# Reading a helical binder's interface with a PilZ domain

An arginine sits among the strands of the target, a PilZ domain-containing protein from Actinoplanes, where the starting binder met it with both aromatic rings and acidic side chains. That binder was a helical miniprotein of 63 residues.

Target sequence: MTITVPAGSSLTLRCPGSEAIVLVTLAEVKAAFVEELPPIPVLSLDGPGVRRIGVLELVTSAGVTWVEGEMRDDLLRVIGDAPAGVVQRRTSVRQSGPFPADGTAQVVTAESRRLVSLAGRVEDISSDGLLMRADVPSLPYGIERLLLHLSMPWGEMTAAVTVVDQRADLLRGTFEWVEPGAADALAAFMASR

Starting binder: SEISEKIKELFREFKKAQAEVAQAAKERDDDEDSDDEEFDKALEKWQDIFDELFDLMRELNRQ

Here is the predicted structure of the unmutated complex.
């Protein structure tokens, strides 16, 4: 029986001494055993060049399992079994879960600009930016700007976002502006870990 | 601040322009002989307000 990791899966990598990060798979991978999985292409808030090692919760065709994972250069590798102590720490994560978001996206082509309505969820957020998954069957390519309304655990947040990367239904962007009252609340949220 | 208040006002204008586009689209659909020019004007206004709002937000962030 083949173990499959689906494309578009949201995975959590919990690194010792830091906040957990969200990784979104960009391709399907398969193997006979979890330990033999090829490197998984991913997108995360950190982007390429960052190396992280931690406990990875894998959702596969065979169910959920925990492994030791390494993320480097937007590739996620299974490098071993999860240490028992590290697995226990993942249950106290302050990491952003999905946050509902809706708003307006600007799609830019060589000759035109247009606005489209957008709804989805923010998979991960920091003081500087976010990773968002759109709730549409087909996300138009060329999204460069977002004006978003987020439903955060502490309240509502309006933000202007410049998109720096778009892959399938995922958008990675940086904040150009955050509503002033919400900016203070976001900073407090980030500091609380 | 004056810029912060301008952003709030422009948000209100943005929402109004968005509603005007929706209304113009409905009127176009209800009248087979309707002039698409009014819809196109509303759409252009909405897009222009979006650009102005984003540029102002960017300007504020640089200060």
């Amino acid at each position: 029986m083949t173990i499959t990791v689906p494309a578009g899966s949201s995975l959590t990598l919990r690194c010792p001494g830091s906040e957990a990060i969200v990784l979104v798979t960009l391709a399907e991978v398969k193997a006979a055993f979890v330990e033999e999985l090829p490197p998984i292409p991913v997108l995360s808030l950190d982007g390429p060049g960052v190396r992280r090692i931690g406990v990875l919760e894998l959702v596969t065709s065979a169910g959920v399992t925990w492994v030791e994972g390494e993320m480097r250069d937007d590739l996620l590798r299974v490098i071993g079994d999860a240490p028992a102590g590290v697995v226990q720490r993942r249950t106290s994560v302050r990491q952003s879960g999905p946050f509902p978001a809706d708003g307006t996206a600007q799609v830019v082509t060589a000759e035109s600009r247009r606005l489209v309505s957008l709804a989805g969820r923010v998979e991960d957020i920091s003081s500087d930016g976010l990773l968002m998954r759109a709730d549409v069957p087909s996300l138009p390519y060329g999204i460069e700007r977002l004006l978003l309304h987020l439903s955060m655990p502490w309240g509502e947040m309006t933000a202007a976002v410049t998109v720096v990367d778009q892959r399938a239904d995922l958008l990675r962007g940086t904040f150009e502006w955050v509503e002033p009252g919400a900016a203070d609340a976001l900073a407090a949220f980030m500091a609380s870990r | 601040s004056e810029i912060s208040e301008k952003i709030k006002e422009l948000f209100r204008e943005f929402k109004k322009a968005q509603a005007e586009v929706a209304q113009a689209a409905k009127e176009r659909d209800d009248d087979e002989d309707s002039d698409d020019e009014e819809f196109d004007k509303a759409l252009e206004k909405w897009q222009d307000i979006f650009d102005e709002l984003f540029d102002l937000m960017r300007e504020l962030n640089r200060q």

All structures and outcomes here were computed, and none was checked by experiment. Each design added swaps to the baseline, the best binder up to that point, and was compared with it.

## The aromatic face and its flanks

The first swap was F11→Y in the binder's first helix, where phenylalanine rested against the target's L147, T158 and W177. The predicted outcome was a gain in binding, and this design became the baseline. Tyrosine kept only L147, but the binder's M57 reached the target's A160 and its R58 settled against E176. The benefit may have come from this repacking nearby.

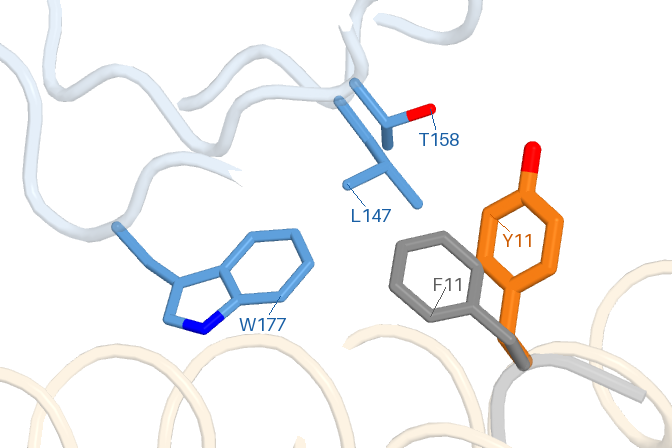
F11→Y beside L147, T158 and W177, with the old side chain gray, the new one orange and target residues blue. Each close-up shows one of several predicted models, with close polar atoms joined by dashes; a bond that most other predictions lack is treated as absent in the text.

W46I and R58S both lie in the second helix. Before W46→I + R58→S, the tryptophan covered the target's T104 and L115, while the arginine lay against E176, near the like-charged R145. Predicted binding suffered badly. Isoleucine held only L115, and serine hydrogen-bonded to E176. Losing the broad ring probably outweighed the new polar contacts, though neither swap was tried alone.

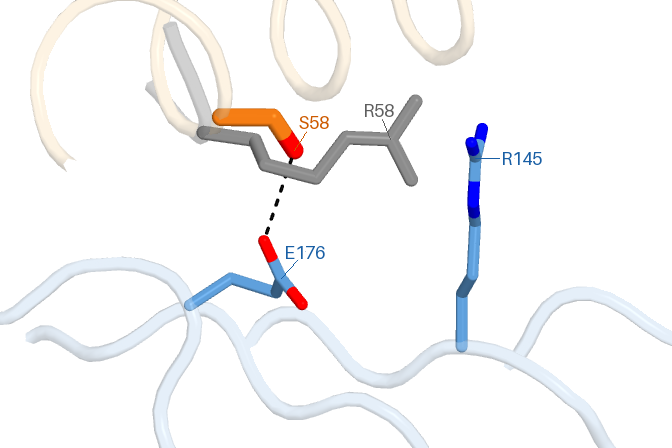
R58→S near the target's R145 and E176.

F14→Y + D55→Y changed a ring touching the target's T104 and L147 and an aspartate salt-bridged to R145. The pair was classed as lowering predicted affinity. Y14 added a hydrogen bond to T104, but Y55 found no steady partner and the binder's M57 left A160. The new bond evidently did not compensate, and either swap could have been responsible.

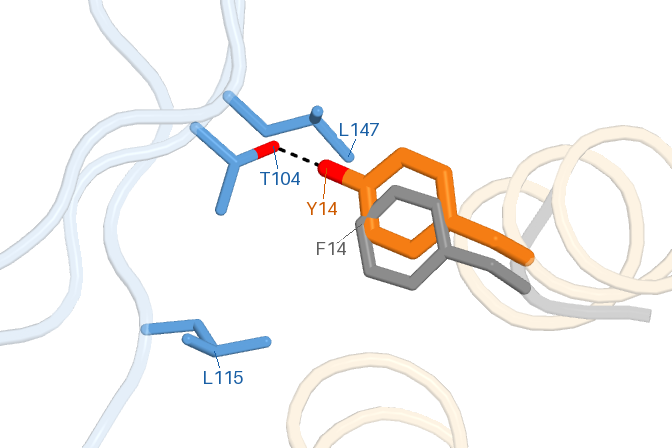
F14→Y with the target's T104, L115 and L147.

## The second helix beside E176

In D48→K + R62→G, the aspartate had no lasting target contact and the arginine paired with the target's E176. Modelled binding was on par with the baseline, which stayed in place. Neither new residue engaged the target, suggesting that this salt bridge at the helix end contributed little.

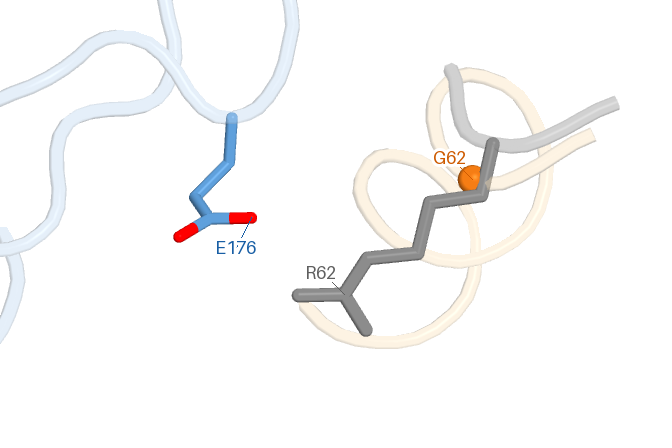
R62→G near the target's E176.

D55→G + N61→K replaced a salt-bridge partner of the target's R145 and an asparagine that touched E176 and hydrogen-bonded to its backbone. The result was no real change in predicted binding. Lysine bonded to the target's F175 backbone and still touched E176, while glycine made no steady contact. The D55 bridge appeared dispensable, at least in this pairing.

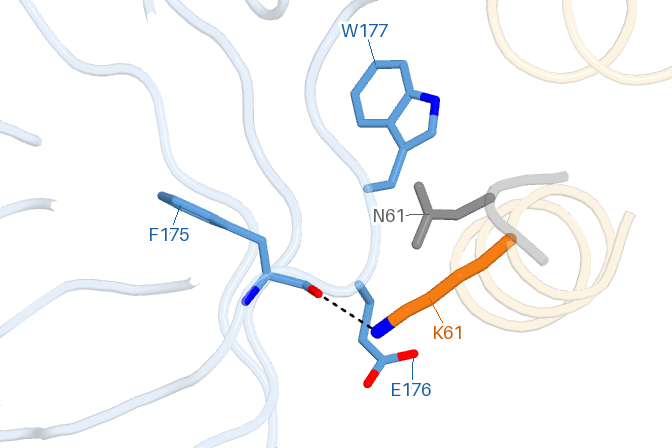
N61→K beside the target's F175, E176 and W177.

## The center, around Q106 and R145

D48→S + F50→Q altered the noncontacting aspartate and a ring that lay across the target's T104, Q106, L115 and R145. Computed binding fell sharply. The variant could not be placed reliably on the target. Since position 48 had tolerated lysine, the missing ring was the likelier cause.

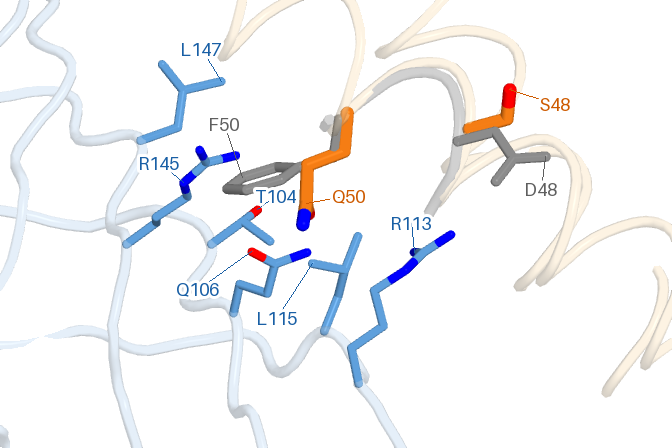
F50→Q + D48→S laid onto the baseline pose, near the target's T104, Q106, L115 and R145.

D51→M replaced an aspartate that hydrogen-bonded to the target's Q106 and formed salt bridges with R113 and R145. This swap was predicted to reduce affinity. Methionine merely leaned on R145, and the binder's D55 lost its own bridge to that arginine. An uncharged side chain presumably could not replace a carboxylate between such positive neighbors.

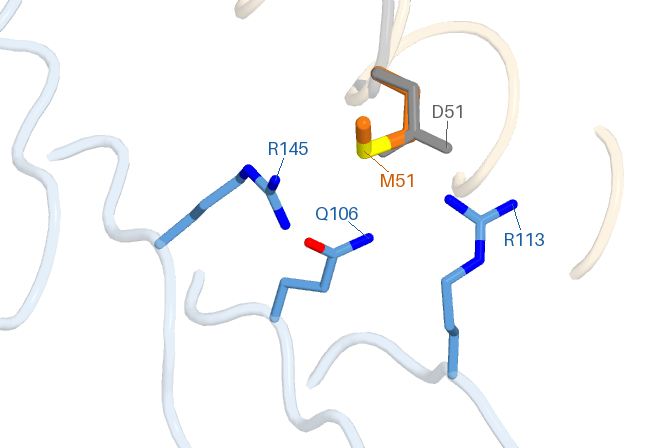
D51→M among the target's Q106, R113 and R145.

F50→L + L53→Q changed the central ring again, along with a leucine that grazed the target's L147. Expected binding was far weaker than the baseline's. No dependable bound arrangement emerged. Leucine may have been too small to replace the ring, or glutamine may have disturbed the hydrophobic packing beside it.

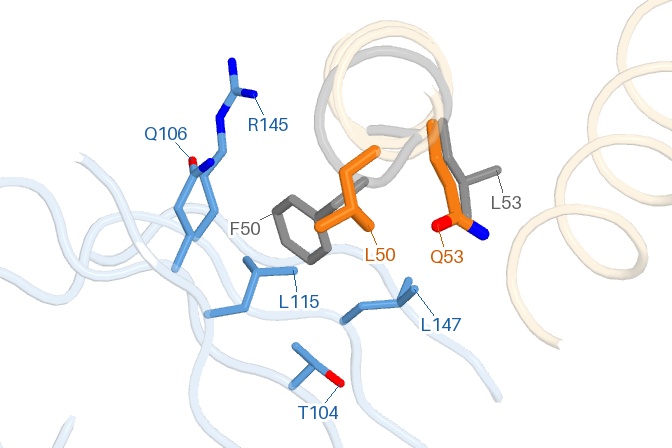
F50→L + L53→Q laid onto the baseline pose, near the target's T104, L115, R145 and L147.

## The rim at E176 and W177

R58→V + L60→E replaced the arginine lying against the target's E176, close to R145, and a leucine that only brushed W177. Predicted binding rose, and both swaps entered the baseline. Valine kept the E176 contact without a positive charge, while glutamate lay against W177 and hydrogen-bonded to it. Reduced repulsion, the new bond or both could explain the gain.

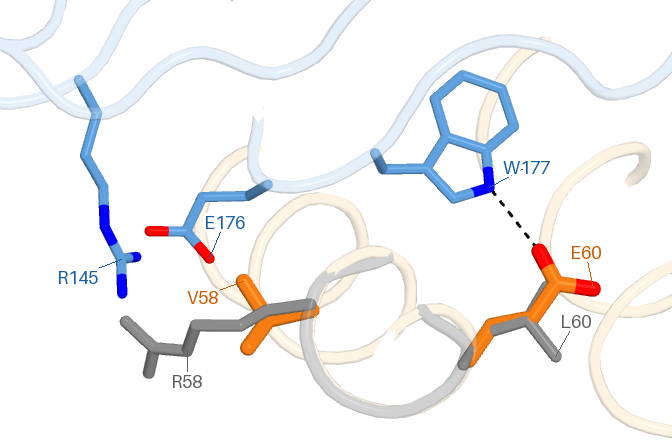
R58→V + L60→E with the target's R145, E176 and W177.

## Across the strands, from T104 to V161

Before F14→M + D51→Y, the ring touched the target's T104 and L147, and the aspartate bonded to Q106 and R113. Modelled binding suffered heavily. Methionine retained only L147, and tyrosine lay against Q106 and R113 without those polar bonds. The lost charge was a plausible cause, as with D51→M, and the lost ring may have added to it.

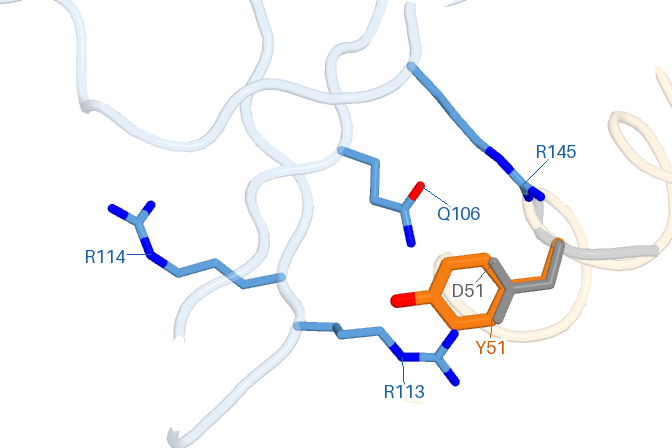
D51→Y near the target's Q106, R113, R114 and R145.

F54→E + D55→Q removed a ring nestled among the target's R145, A160, V161 and E176, plus the neighboring bridge to R145. The pair was rated strongly affinity-reducing in the prediction. Its position on the target was too uncertain to read contacts from. Because position 55 had accepted glycine, suspicion fell on putting a charge into the ring's partly hydrophobic site.

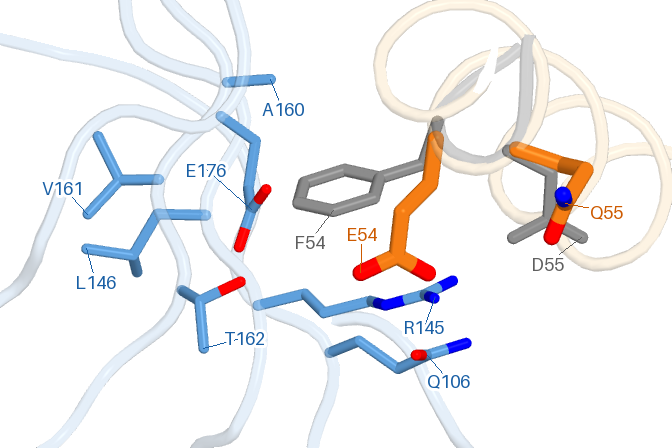
F54→E + D55→Q laid onto the baseline pose, near the target's R145, A160, V161 and E176.

## The helix ends

S4→R + N61→G changed a serine with no regular target contact and the asparagine bonded to the target's E176 backbone. Predicted binding was stronger than the baseline's, so both swaps were carried forward. Arginine reached P180 in a target loop, while glycine only skimmed E176 and W177. The added loop contact may have helped, but the two effects were not separated.

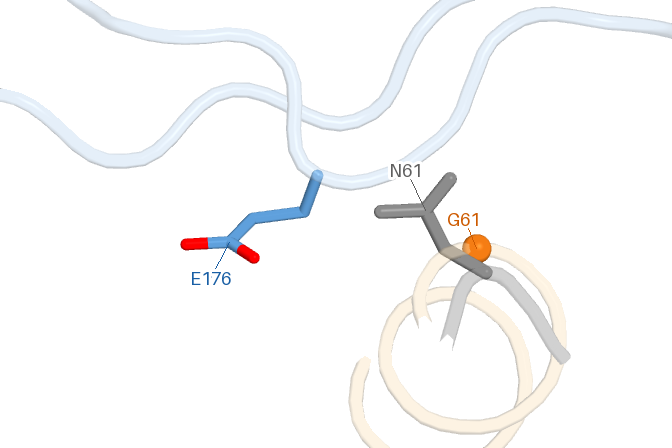
N61→G beside the target's E176.

D40→A changed a second-helix residue that had no steady partner on the target. It brought no real change in computed binding and was not kept. Alanine made no lasting contact either, as suits a position away from the interface.

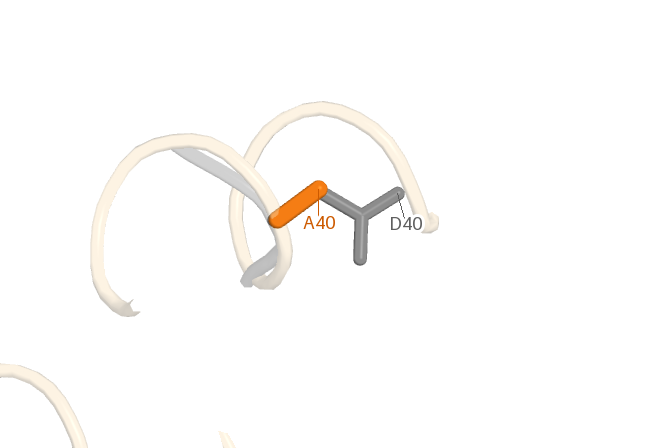
D40→A, with no target residue close enough to be drawn.

## Along the second helix near R113 and R145

D51→E + E59→I lengthened the acid bonded to the target's Q106 and R113 and replaced a noncontacting glutamate. Predicted binding was essentially unaffected, and the baseline stood. E51 preserved both bonds, and I59 stayed clear of the target. Charge seemed to matter more than exact length at position 51.

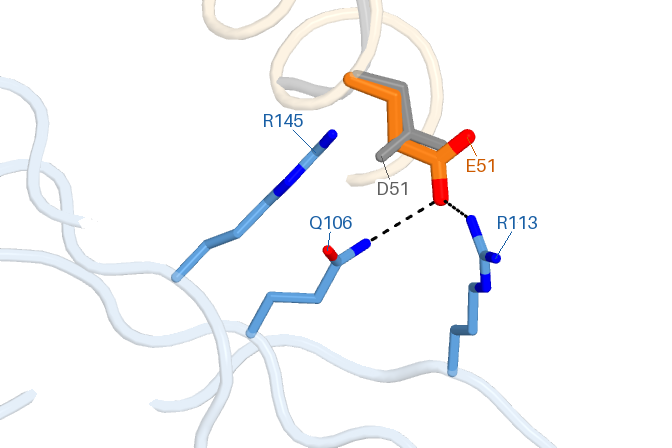
D51→E with the target's Q106, R113 and R145.

F54→T alone replaced the ring contacting the target's R145, A160, V161 and E176. It was predicted to reduce affinity severely. Threonine touched and hydrogen-bonded to R145 but lost the other partners. This isolated swap suggested that a hydrogen bond was poor compensation for the ring's broad packing.

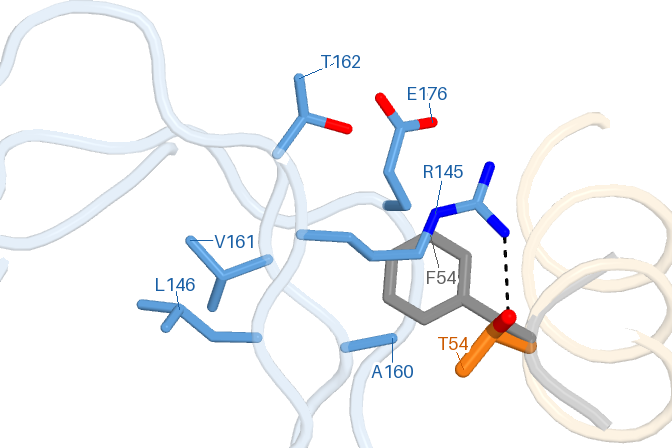
F54→T near the target's R145, A160, V161 and E176.

F50→D + D51→W reversed the order of ring and acid facing the target's T104, Q106, R113, L115 and R145. Modelled binding was weaker than the baseline's. D50 hydrogen-bonded to T104 and Q106, W51 spread over Q106, R113, R114 and L115, and the binder's D48 took up a bridge to R113. These contacts may have softened the loss without matching the original arrangement.

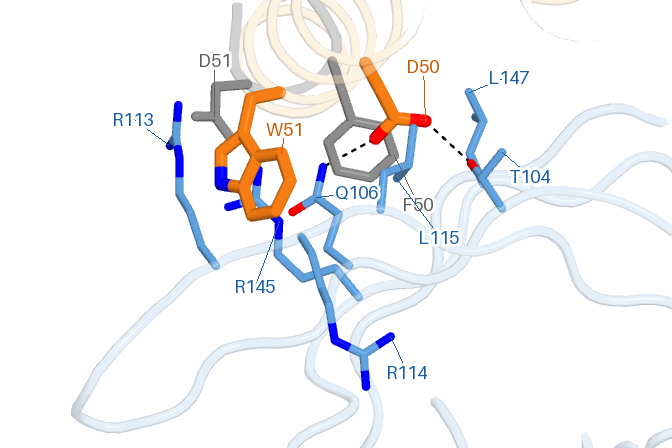
F50→D + D51→W near the target's T104, Q106, R113, L115 and R145.

L53→W + F54→L enlarged the residue grazing the target's L147 and shrank the one beside A160 and V161. The outcome was a large loss of predicted binding. No trustworthy complex was obtained. Tryptophan may have crowded the interface, and leucine, like threonine, may have underfilled the ring's site.

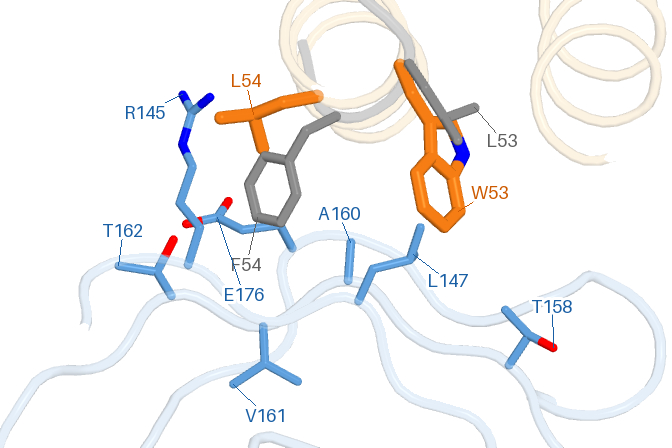
L53→W + F54→L laid onto the baseline pose, near the target's R145, L147, A160 and V161.

## The first helix at L147 and P180

R4→E + Y11→H changed the residues resting on the target's P180 and L147, respectively. Predicted binding held about level, and the swaps were not adopted. Both new side chains touched the target only lightly, and the binder's E60 lost its hydrogen bond to W177. The contacts did not explain why this cost so little.

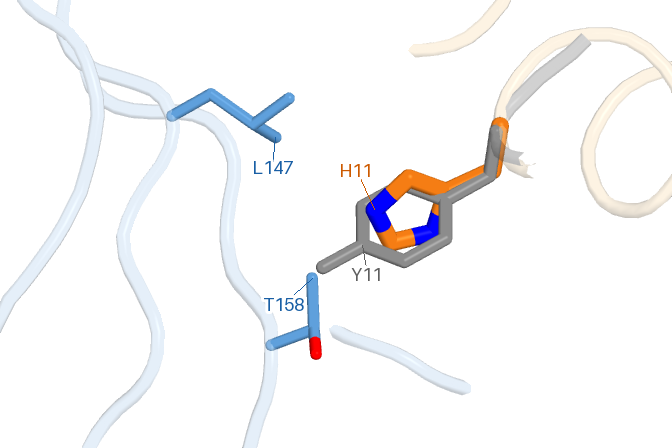
Y11→H beside the target's L147 and T158.

## The interface as a whole

The best design carried S4→R + F11→Y + R58→V + L60→E + N61→G. Its interface was modelled with confidence, and its predicted binding was far better than the starting binder's.

Final binder: SEIREKIKELYREFKKAQAEVAQAAKERDDDEDSDDEEFDKALEKWQDIFDELFDLMVEEGRQ

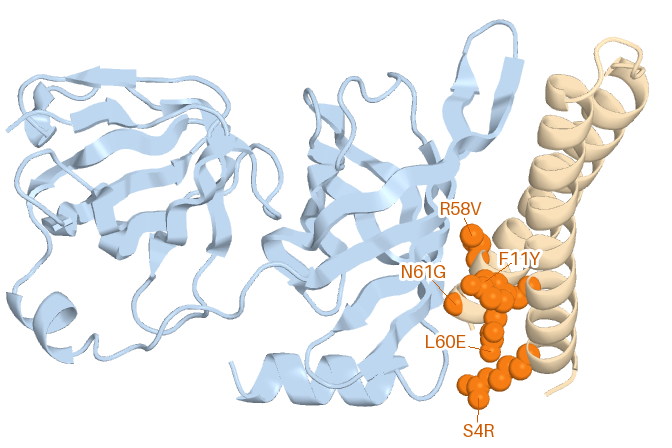
The final complex, with the target pale blue, the binder pale orange and side chains that differ from the start as orange spheres.

The predictions favored an aromatic core on the target's strands: binder F54 against R145, A160, V161 and E176, and binder F50 across T104, Q106, L115 and R145. The evidence was clearest for F54. Binder F14 and W46 also appeared worth keeping, though they were changed only in pairs. Binder position 51 favored an acid, aspartate or glutamate, facing the target's Q106 and R113.

The predicted gains came around this core, from tyrosine at binder position 11, valine at 58 with glutamate at 60, and arginine at 4 with glycine at 61. Binder positions 40, 48, 59 and 62 appeared tolerant. The changes to avoid, by these predictions, were shrinking the core rings, making them polar, and removing the charge at 51, even when the replacement offered a new hydrogen bond or extra packing.